Biochemist: The target is a DUF4180 domain-containing protein from Cytophagales.

Its sequence is: MNHSLHNINGQVIAELHANGTIIRDAQQFLEIMMNLPADKMVIHQACIDESFFDLRSGLAGEILQKVVNYSRQLGIVGDFSSYESKSLRDFIRESNKSNTVVFVSTLGDALKRLSA

The starting nanobody is: QVQLVESGGGMVQPGGSLRLSCAASGFTFDFYFDSWVRRAPGKGPEWVSTIFSDGEEKYYADSVKGRFTISRDNAKNTLYLQMNSLKPEDTALYYCARYEFYFRGGTQSYHWGQGTQVTVSS

Predicted structure:
Amino acid sequence: MNHSLHNINGQVIAELHANGTIIRDAQQFLEIMMNLPADKMVIHQACIDESFFDLRSGLAGEILQKVVNYSRQLGIVGDFSSYESKSLRDFIRESNKSNTVVFVSTLGDALKRLSA
Amino acid sequence: QVQLVESGGGMVQPGGSLRLSCAASGFTFDFYFDSWVRRAPGKGPEWVSTIFSDGEEKYYADSVKGRFTISRDNAKNTLYLQMNSLKPEDTALYYCARYEFYFRGGTQSYHWGQGTQVTVSS
Repeated sequence: MNHSLHNINGQVIAELHANGTIIRDAQQFLEIMMNLPADKMVIHQACIDESFFDLRSGLAGEILQKVVNYSRQLGIVGDFSSYESKSLRDFIRESNKSNTVVFVSTLGDALKRLSA
Repeated sequence: QVQLVESGGGMVQPGGSLRLSCAASGFTFDFYFDSWVRRAPGKGPEWVSTIFSDGEEKYYADSVKGRFTISRDNAKNTLYLQMNSLKPEDTALYYCARYEFYFRGGTQSYHWGQGTQVTVSS
């Protein structure tokens, strides 16, 4: 799996690299997560299916469950400001109160949140 | 322990109305959405409508738009489905379901009620 490793404050964080969408369901996410050589991972918004951002699809909940079940952490880098769903904005805000899954606009912010 | 209990089903003539209720108890979470799902005789589950926990964001299947209204009374922890202009094809067992999100632990899961029967016939 194409990735970069970042060492921040003695913590190793894997950044996934992909051309377009490669995560379309929770099983694909799990396989990718388990093949990365770090317990903390960053993905970019473009590599995950847009249904993730429709909470009714269940994909967000399923991926969150995998992250929790395997004691991992996930950063998603992207631009979330254009989503009109109040429930999605509220979901992102609530998720950002913890360090399990964080939604941020830059790689640097993701690395800072995951290494805290 | 989460529990969902549906009520309000019954028999009605075409063109009639019913209001389904779903009483929820045992929830201690920050984020969820509630849905109505129906299962007609000989068919698989069909999504009908969804409302998010704030009570404002709502979605409907095309087959019911303009006829059904989902709502929730947060003080009573009760979900409703107002069904107007009922048709024979609306005959089904109607379930309420809740999907919960947990950000610090716990299990992300659906919770289902037992269902309430709606029968639309002459």

Structural biologist: Every structure and binding outcome we discuss comes from computation, with no experimental measurement behind it.

Biochemist: Numbering sequentially along each chain, the first step changes nanobody Phe52 to Thr, in CDR2. What happens?

Structural biologist: Predicted binding is much weaker. Phe52 rests against the target's Leu55, Arg56 and Ser87, and with threonine the nanobody has no reliable placement. A short, polar side chain probably cannot cover the surface that the ring does. The starting design remains the current lead.

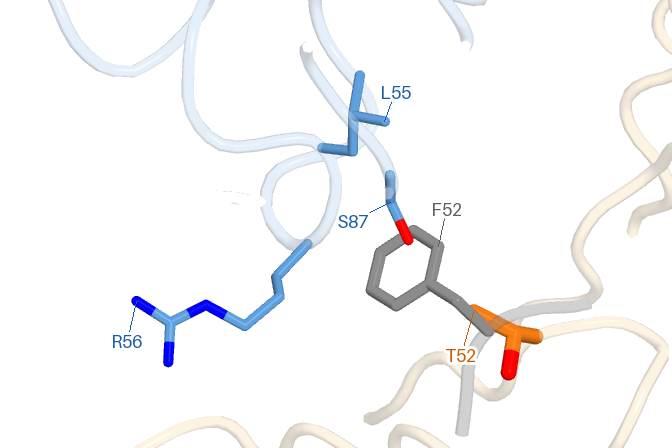
Phe52 to Thr near target Leu55, Arg56 and Ser87, with the old side chain gray, the new one orange and target residues blue. The close-ups each come from a single predicted structure, whose polar contacts are dashed; the text counts only contacts that most of the models share.

Biochemist: What about Tyr99 to Asn, in CDR3?

Structural biologist: Predicted binding is reduced, so tyrosine stays. Its ring lies on target Gly61, whereas asparagine makes no consistent contact. The nanobody's Phe101, Phe103 and Gln108 also lose interactions, suggesting that tyrosine helps position the rest of the loop.

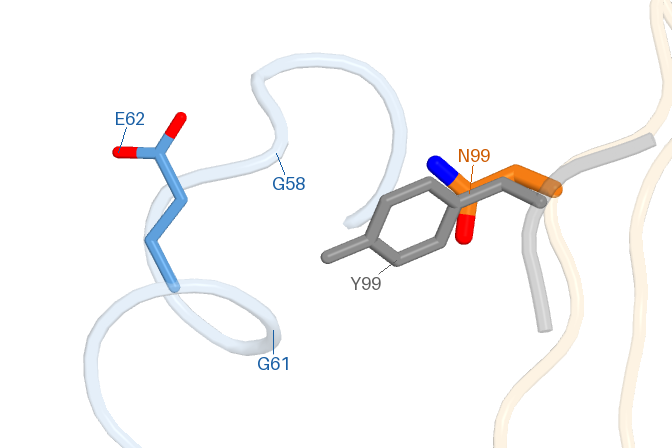
Tyr99 to Asn, with target Gly58, Gly61 and Glu62.

Biochemist: And Phe33 to Asp, in CDR1?

Structural biologist: That mutation is predicted to be strongly deleterious and is dropped. Phe33 packs against target Leu55 and Arg56, while the variant yields no trustworthy complex. Aspartate could in principle pair with arginine, but a charged group is probably a poor neighbor for the leucine.

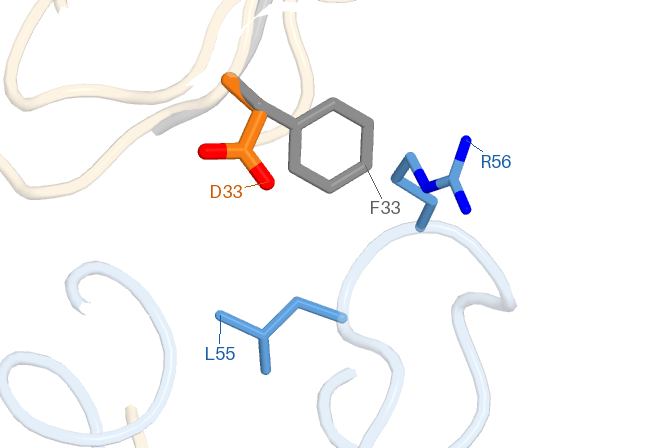
Phe33 to Asp, overlaid on the earlier design's pose, with target Leu55 and Arg56.

Biochemist: How does Thr50 to Trp, in CDR2, fare?

Structural biologist: Predicted binding is stronger, and this becomes the current lead. Both residues touch target Arg56, but the broad indole ring may offer a better surface for arginine's long chain and flat, charged tip. Neighboring contacts shift too: nanobody Phe33 takes over target Ser87 from Phe31, and Phe52 loses touch with target Leu55 and Arg56.

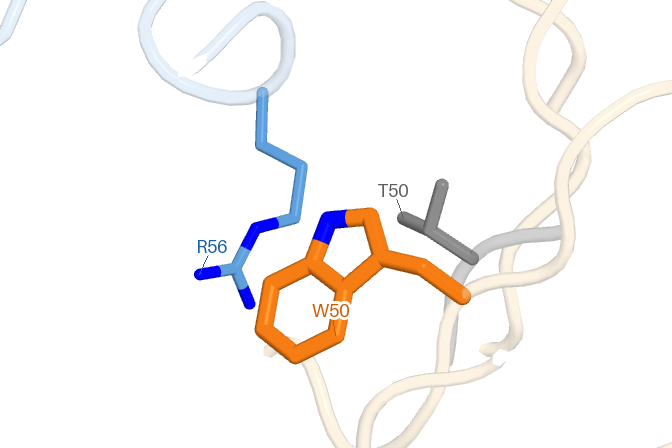
Thr50 to Trp, beside target Arg56.

Biochemist: With Trp50 in place, what does Phe101 to Ser do in CDR3?

Structural biologist: It sharply reduces predicted binding, so Phe101 is retained. The ring spans target Leu55, Gly61 and Phe91, and with serine no convincing binding arrangement emerges. Glycine leaves a helix surface open for a ring to lie against, and serine is probably too small and polar for this hydrophobic patch.

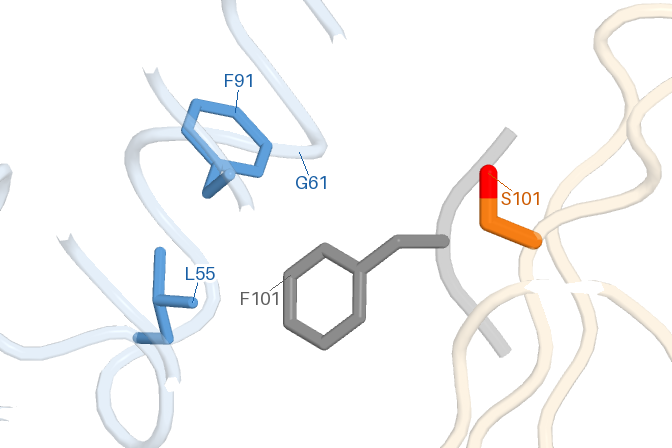
Phe101 to Ser, superimposed on the earlier design's pose, with target Leu55, Gly61 and Phe91.

Biochemist: Further along CDR3, what about Thr107 to Lys?

Structural biologist: Predicted binding is improved, and Lys107 joins Trp50 in the current lead. Threonine only grazes target Gln65, and lysine has no stable partner on the target, so the contacts don't explain the gain.

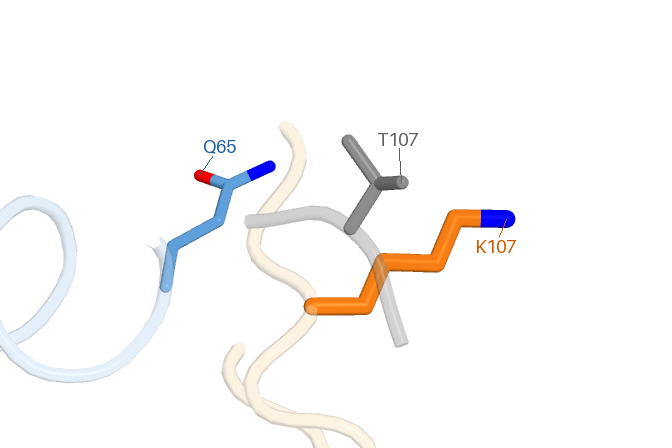
Thr107 to Lys, with target Gln65.

Biochemist: What does Phe52 to Thr do in this background?

Structural biologist: Again, predicted binding is far weaker, and the mutation is set aside. In the current lead, Phe52 packs only against target Ser87, yet threonine still leaves the nanobody's placement uncertain. The ring may matter more than that contact suggests, perhaps by supporting neighboring side chains.

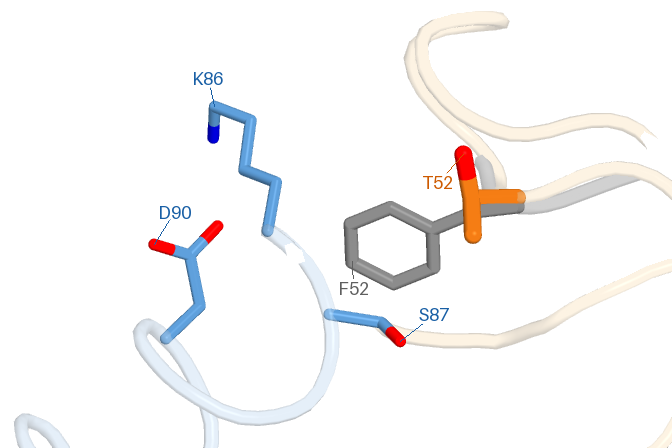
Phe52 to Thr, overlaid on the earlier design's pose, with target Lys86, Ser87 and Asp90.

Biochemist: The next step is Gly106 to Phe, in CDR3. How does it compare?

Structural biologist: Predicted binding is much stronger. Glycine merely brushes target Gln65 and Val68, whereas phenylalanine settles against the target's helical Leu64 and Val68, loop residue Thr100 and strand residue Val101. Covering this largely nonpolar patch plausibly drives the gain. Nanobody Gln108 also picks up a hydrogen bond to the backbone of target Glu62, and its own backbone bonds to target Gln65. Phe106 is carried forward.

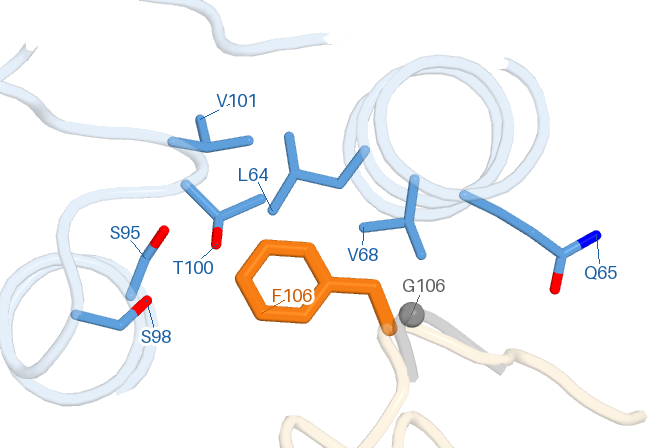
Gly106 to Phe, with target residues including Leu64, Val68, Thr100 and Val101.

Biochemist: And Phe103 to Trp, in the same loop?

Structural biologist: It is predicted to be roughly neutral, and the current lead keeps Phe103. Both rings contact target Phe91, Glu94 and Ser95. Tryptophan also reaches target Leu64, while nanobody Phe31 loses target Ser87. The site seems to accommodate a larger ring without rewarding it.

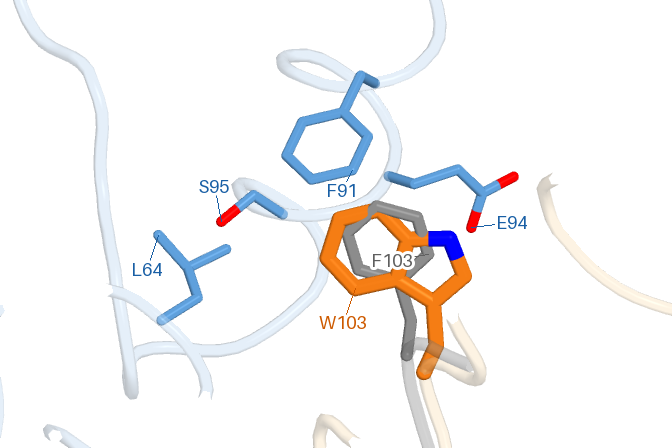
Phe103 to Trp, with target Leu64, Phe91, Glu94 and Ser95.

Biochemist: Back in CDR2, what comes of Phe52 to Leu?

Structural biologist: Predicted binding is greatly reduced, so phenylalanine stays. In the current lead it once more touches target Leu55, Arg56 and Ser87, and leucine keeps only Ser87. A new hydrogen bond from nanobody Glu57 to the backbone of target Lys86 does not compensate. Hydrophobicity alone appears insufficient without the ring's reach and flat shape.

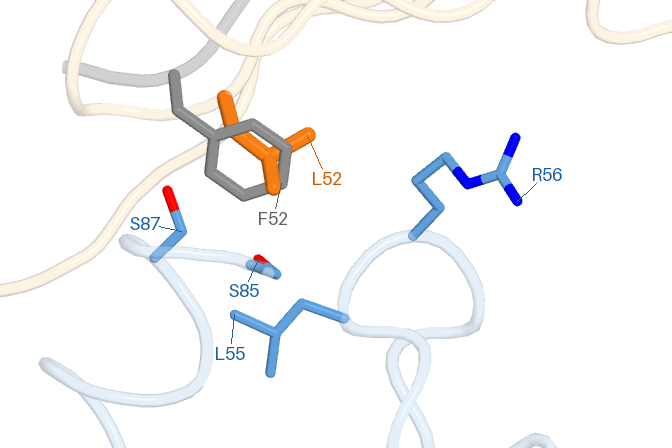
Phe52 to Leu, with target Leu55, Arg56, Ser85 and Ser87.

Biochemist: How about nanobody Trp50 to Gln?

Structural biologist: This is predicted to be highly deleterious, and Trp50 remains. Glutamine still lies against target Arg56, so no lost partner accounts for the drop. My inference is that an amide cannot match the indole's surface area or its cation–π attraction to arginine.

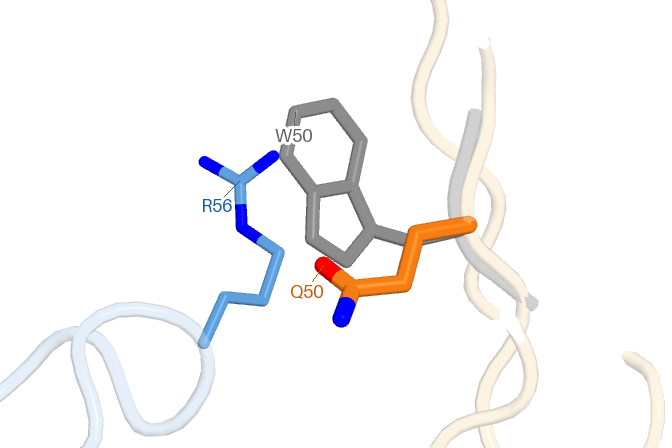
Trp50 to Gln, beside target Arg56.

Biochemist: What happens with nanobody Phe52 to Gly?

Structural biologist: Predicted binding is much weaker, and the current lead stands. The ring's packing with target Leu55, Arg56 and Ser87 dwindles to a glancing touch on Ser87. The backbone of nanobody Ser53 gains a hydrogen bond to that serine, but Phe33 loses target Arg56. This fits a need for a ring here, though glycine may also loosen the loop.

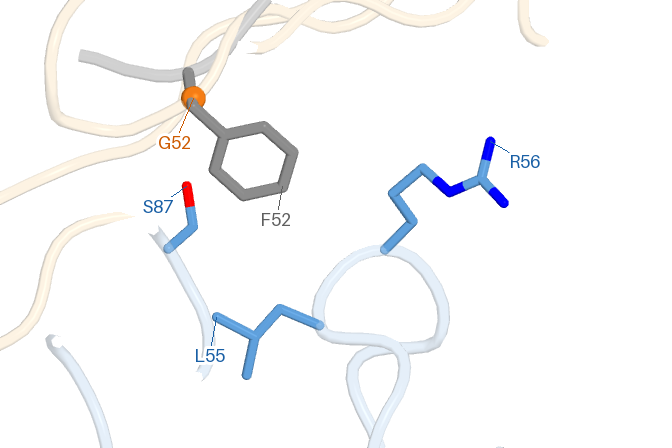
Phe52 to Gly, with target Leu55, Arg56 and Ser87.

Biochemist: And Phe33 to Glu, in CDR1?

Structural biologist: Predicted binding is severely reduced, so the mutation is not kept. Phe33 covers target Leu55 and Arg56, whereas the glutamate variant cannot be placed with confidence. Glutamate reaches farther than aspartate, yet neither acid seems able to replace the ring's nonpolar packing.

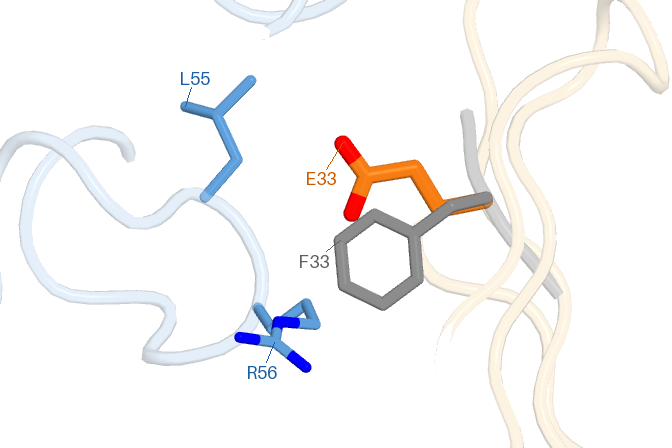
Phe33 to Glu, superimposed on the earlier design's pose, with target Leu55 and Arg56.

Biochemist: What does nanobody Trp50 to Asp do?

Structural biologist: It makes predicted binding far weaker, and tryptophan is retained. Aspartate keeps the contact with target Arg56 and even forms a salt bridge to it. Elsewhere, nanobody Phe106 gains target Ser95, but Phe33 loses target Leu55, Phe101 loses target Leu64, and Gln108 loses its backbone hydrogen bond to target Gln65. Charged groups must shed water to pair, and this pairing apparently cannot repay the loss of the indole.

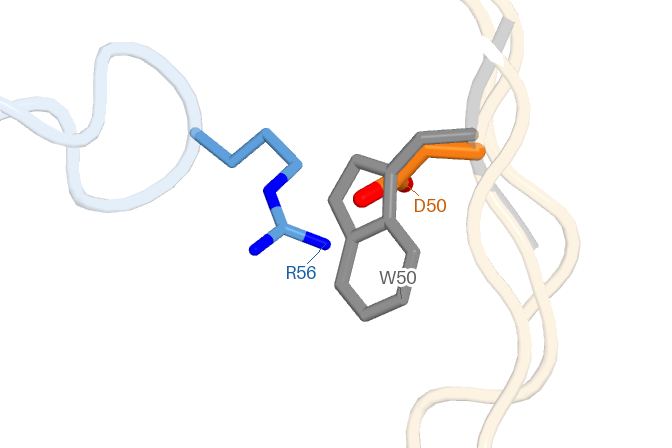
Trp50 to Asp, beside target Arg56.

Biochemist: In CDR3, how does Phe101 to Tyr turn out?

Structural biologist: Predicted binding is weaker, so Phe101 stays. Either ring contacts target Gly61, Leu64 and Phe91, but with tyrosine, nanobody Gln108 loses its hydrogen bonds to target Glu62 and Gln65. The added hydroxyl may sit poorly in this nonpolar site and nudge the loop.

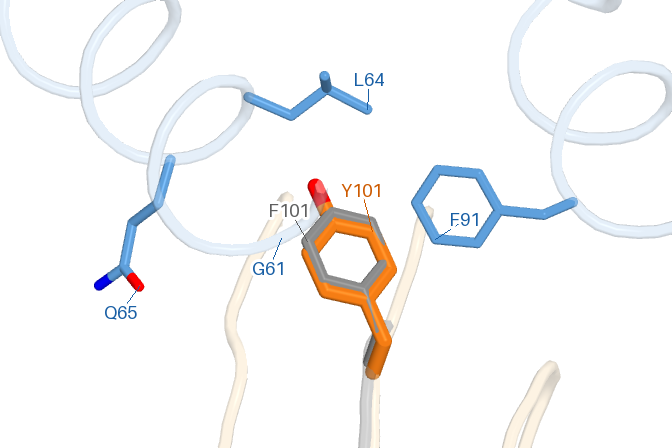
Phe101 to Tyr, with target Gly61, Leu64, Gln65 and Phe91.

Biochemist: What about Phe31 to His, in CDR1?

Structural biologist: The mutation is predicted to be strongly deleterious and is left out. Phe31 nestles against target Leu55, Ser87 and Phe91, while histidine holds no lasting contact. The same Gln108 hydrogen bonds disappear too. A smaller, more polar ring probably suits this hydrophobic surface poorly.

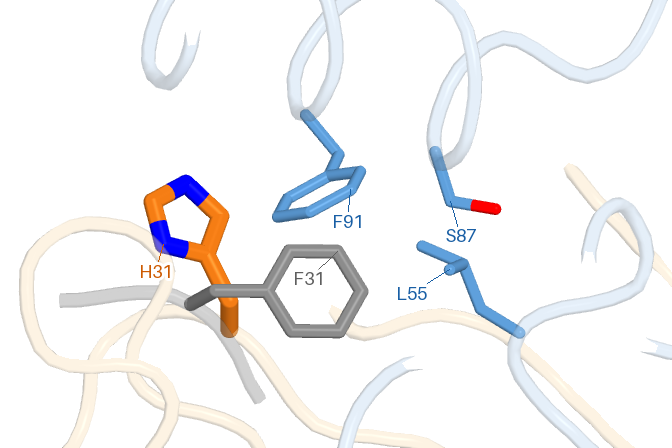
Phe31 to His, with target Leu55, Ser87 and Phe91.

Biochemist: And Gly105 to Val, in CDR3?

Structural biologist: Predicted binding is essentially unchanged, and glycine stays. Both residues only skim target Val68, so the added side chain probably buries little surface.

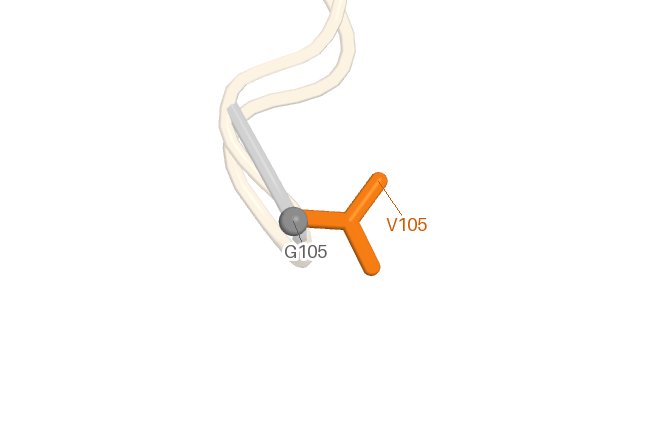
Gly105 to Val, with no target residue close enough to be drawn.

Biochemist: Which design comes out best overall?

Structural biologist: The one combining Thr50 to Trp, Thr107 to Lys and Gly106 to Phe. Its predicted binding is much stronger than the starting nanobody's, and its interface is modelled with confidence.

Its sequence is: QVQLVESGGGMVQPGGSLRLSCAASGFTFDFYFDSWVRRAPGKGPEWVSWIFSDGEEKYYADSVKGRFTISRDNAKNTLYLQMNSLKPEDTALYYCARYEFYFRGFKQSYHWGQGTQVTVSS

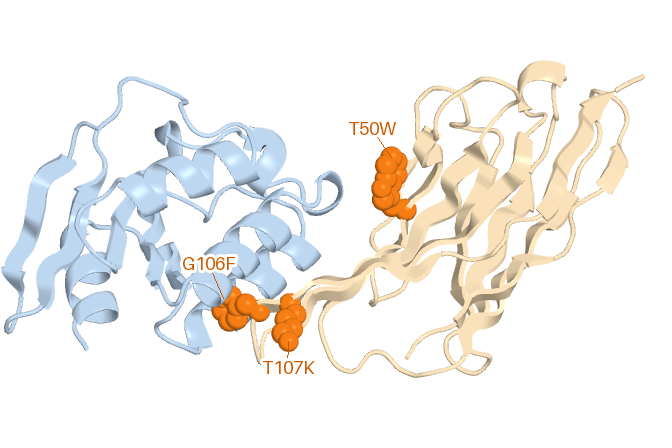
The whole final complex, with the target pale blue, the nanobody pale orange and side chains that differ from the start as orange spheres.

Biochemist: So what does this target want from a binder?

Structural biologist: The predictions favor broad aromatic coverage. Around target Leu55, Arg56 and Ser87, that means phenylalanine at nanobody positions 31, 33 and 52, with Trp50 against the arginine. In CDR3, they favor Phe101 over target Gly61, Leu64 and Phe91, and Phe106 on the patch around target Val68. Nanobody position 103 accepts phenylalanine or tryptophan, and lysine is preferred to threonine at 107 for unclear reasons. Tyr99 is preferred to asparagine, although it makes no steady contact in the final complex. Nanobody Glu57 and Gln108 supply hydrogen bonds and Tyr59 adds packing, but no mutation tests them directly.

The predictions argue against trading those rings for smaller or more polar side chains, even conservatively, as with leucine at 52, histidine at 31 or tyrosine at 101. They also disfavor acids at 33 and 50: beside target Arg56, an aromatic face is expected to serve better than an opposite charge.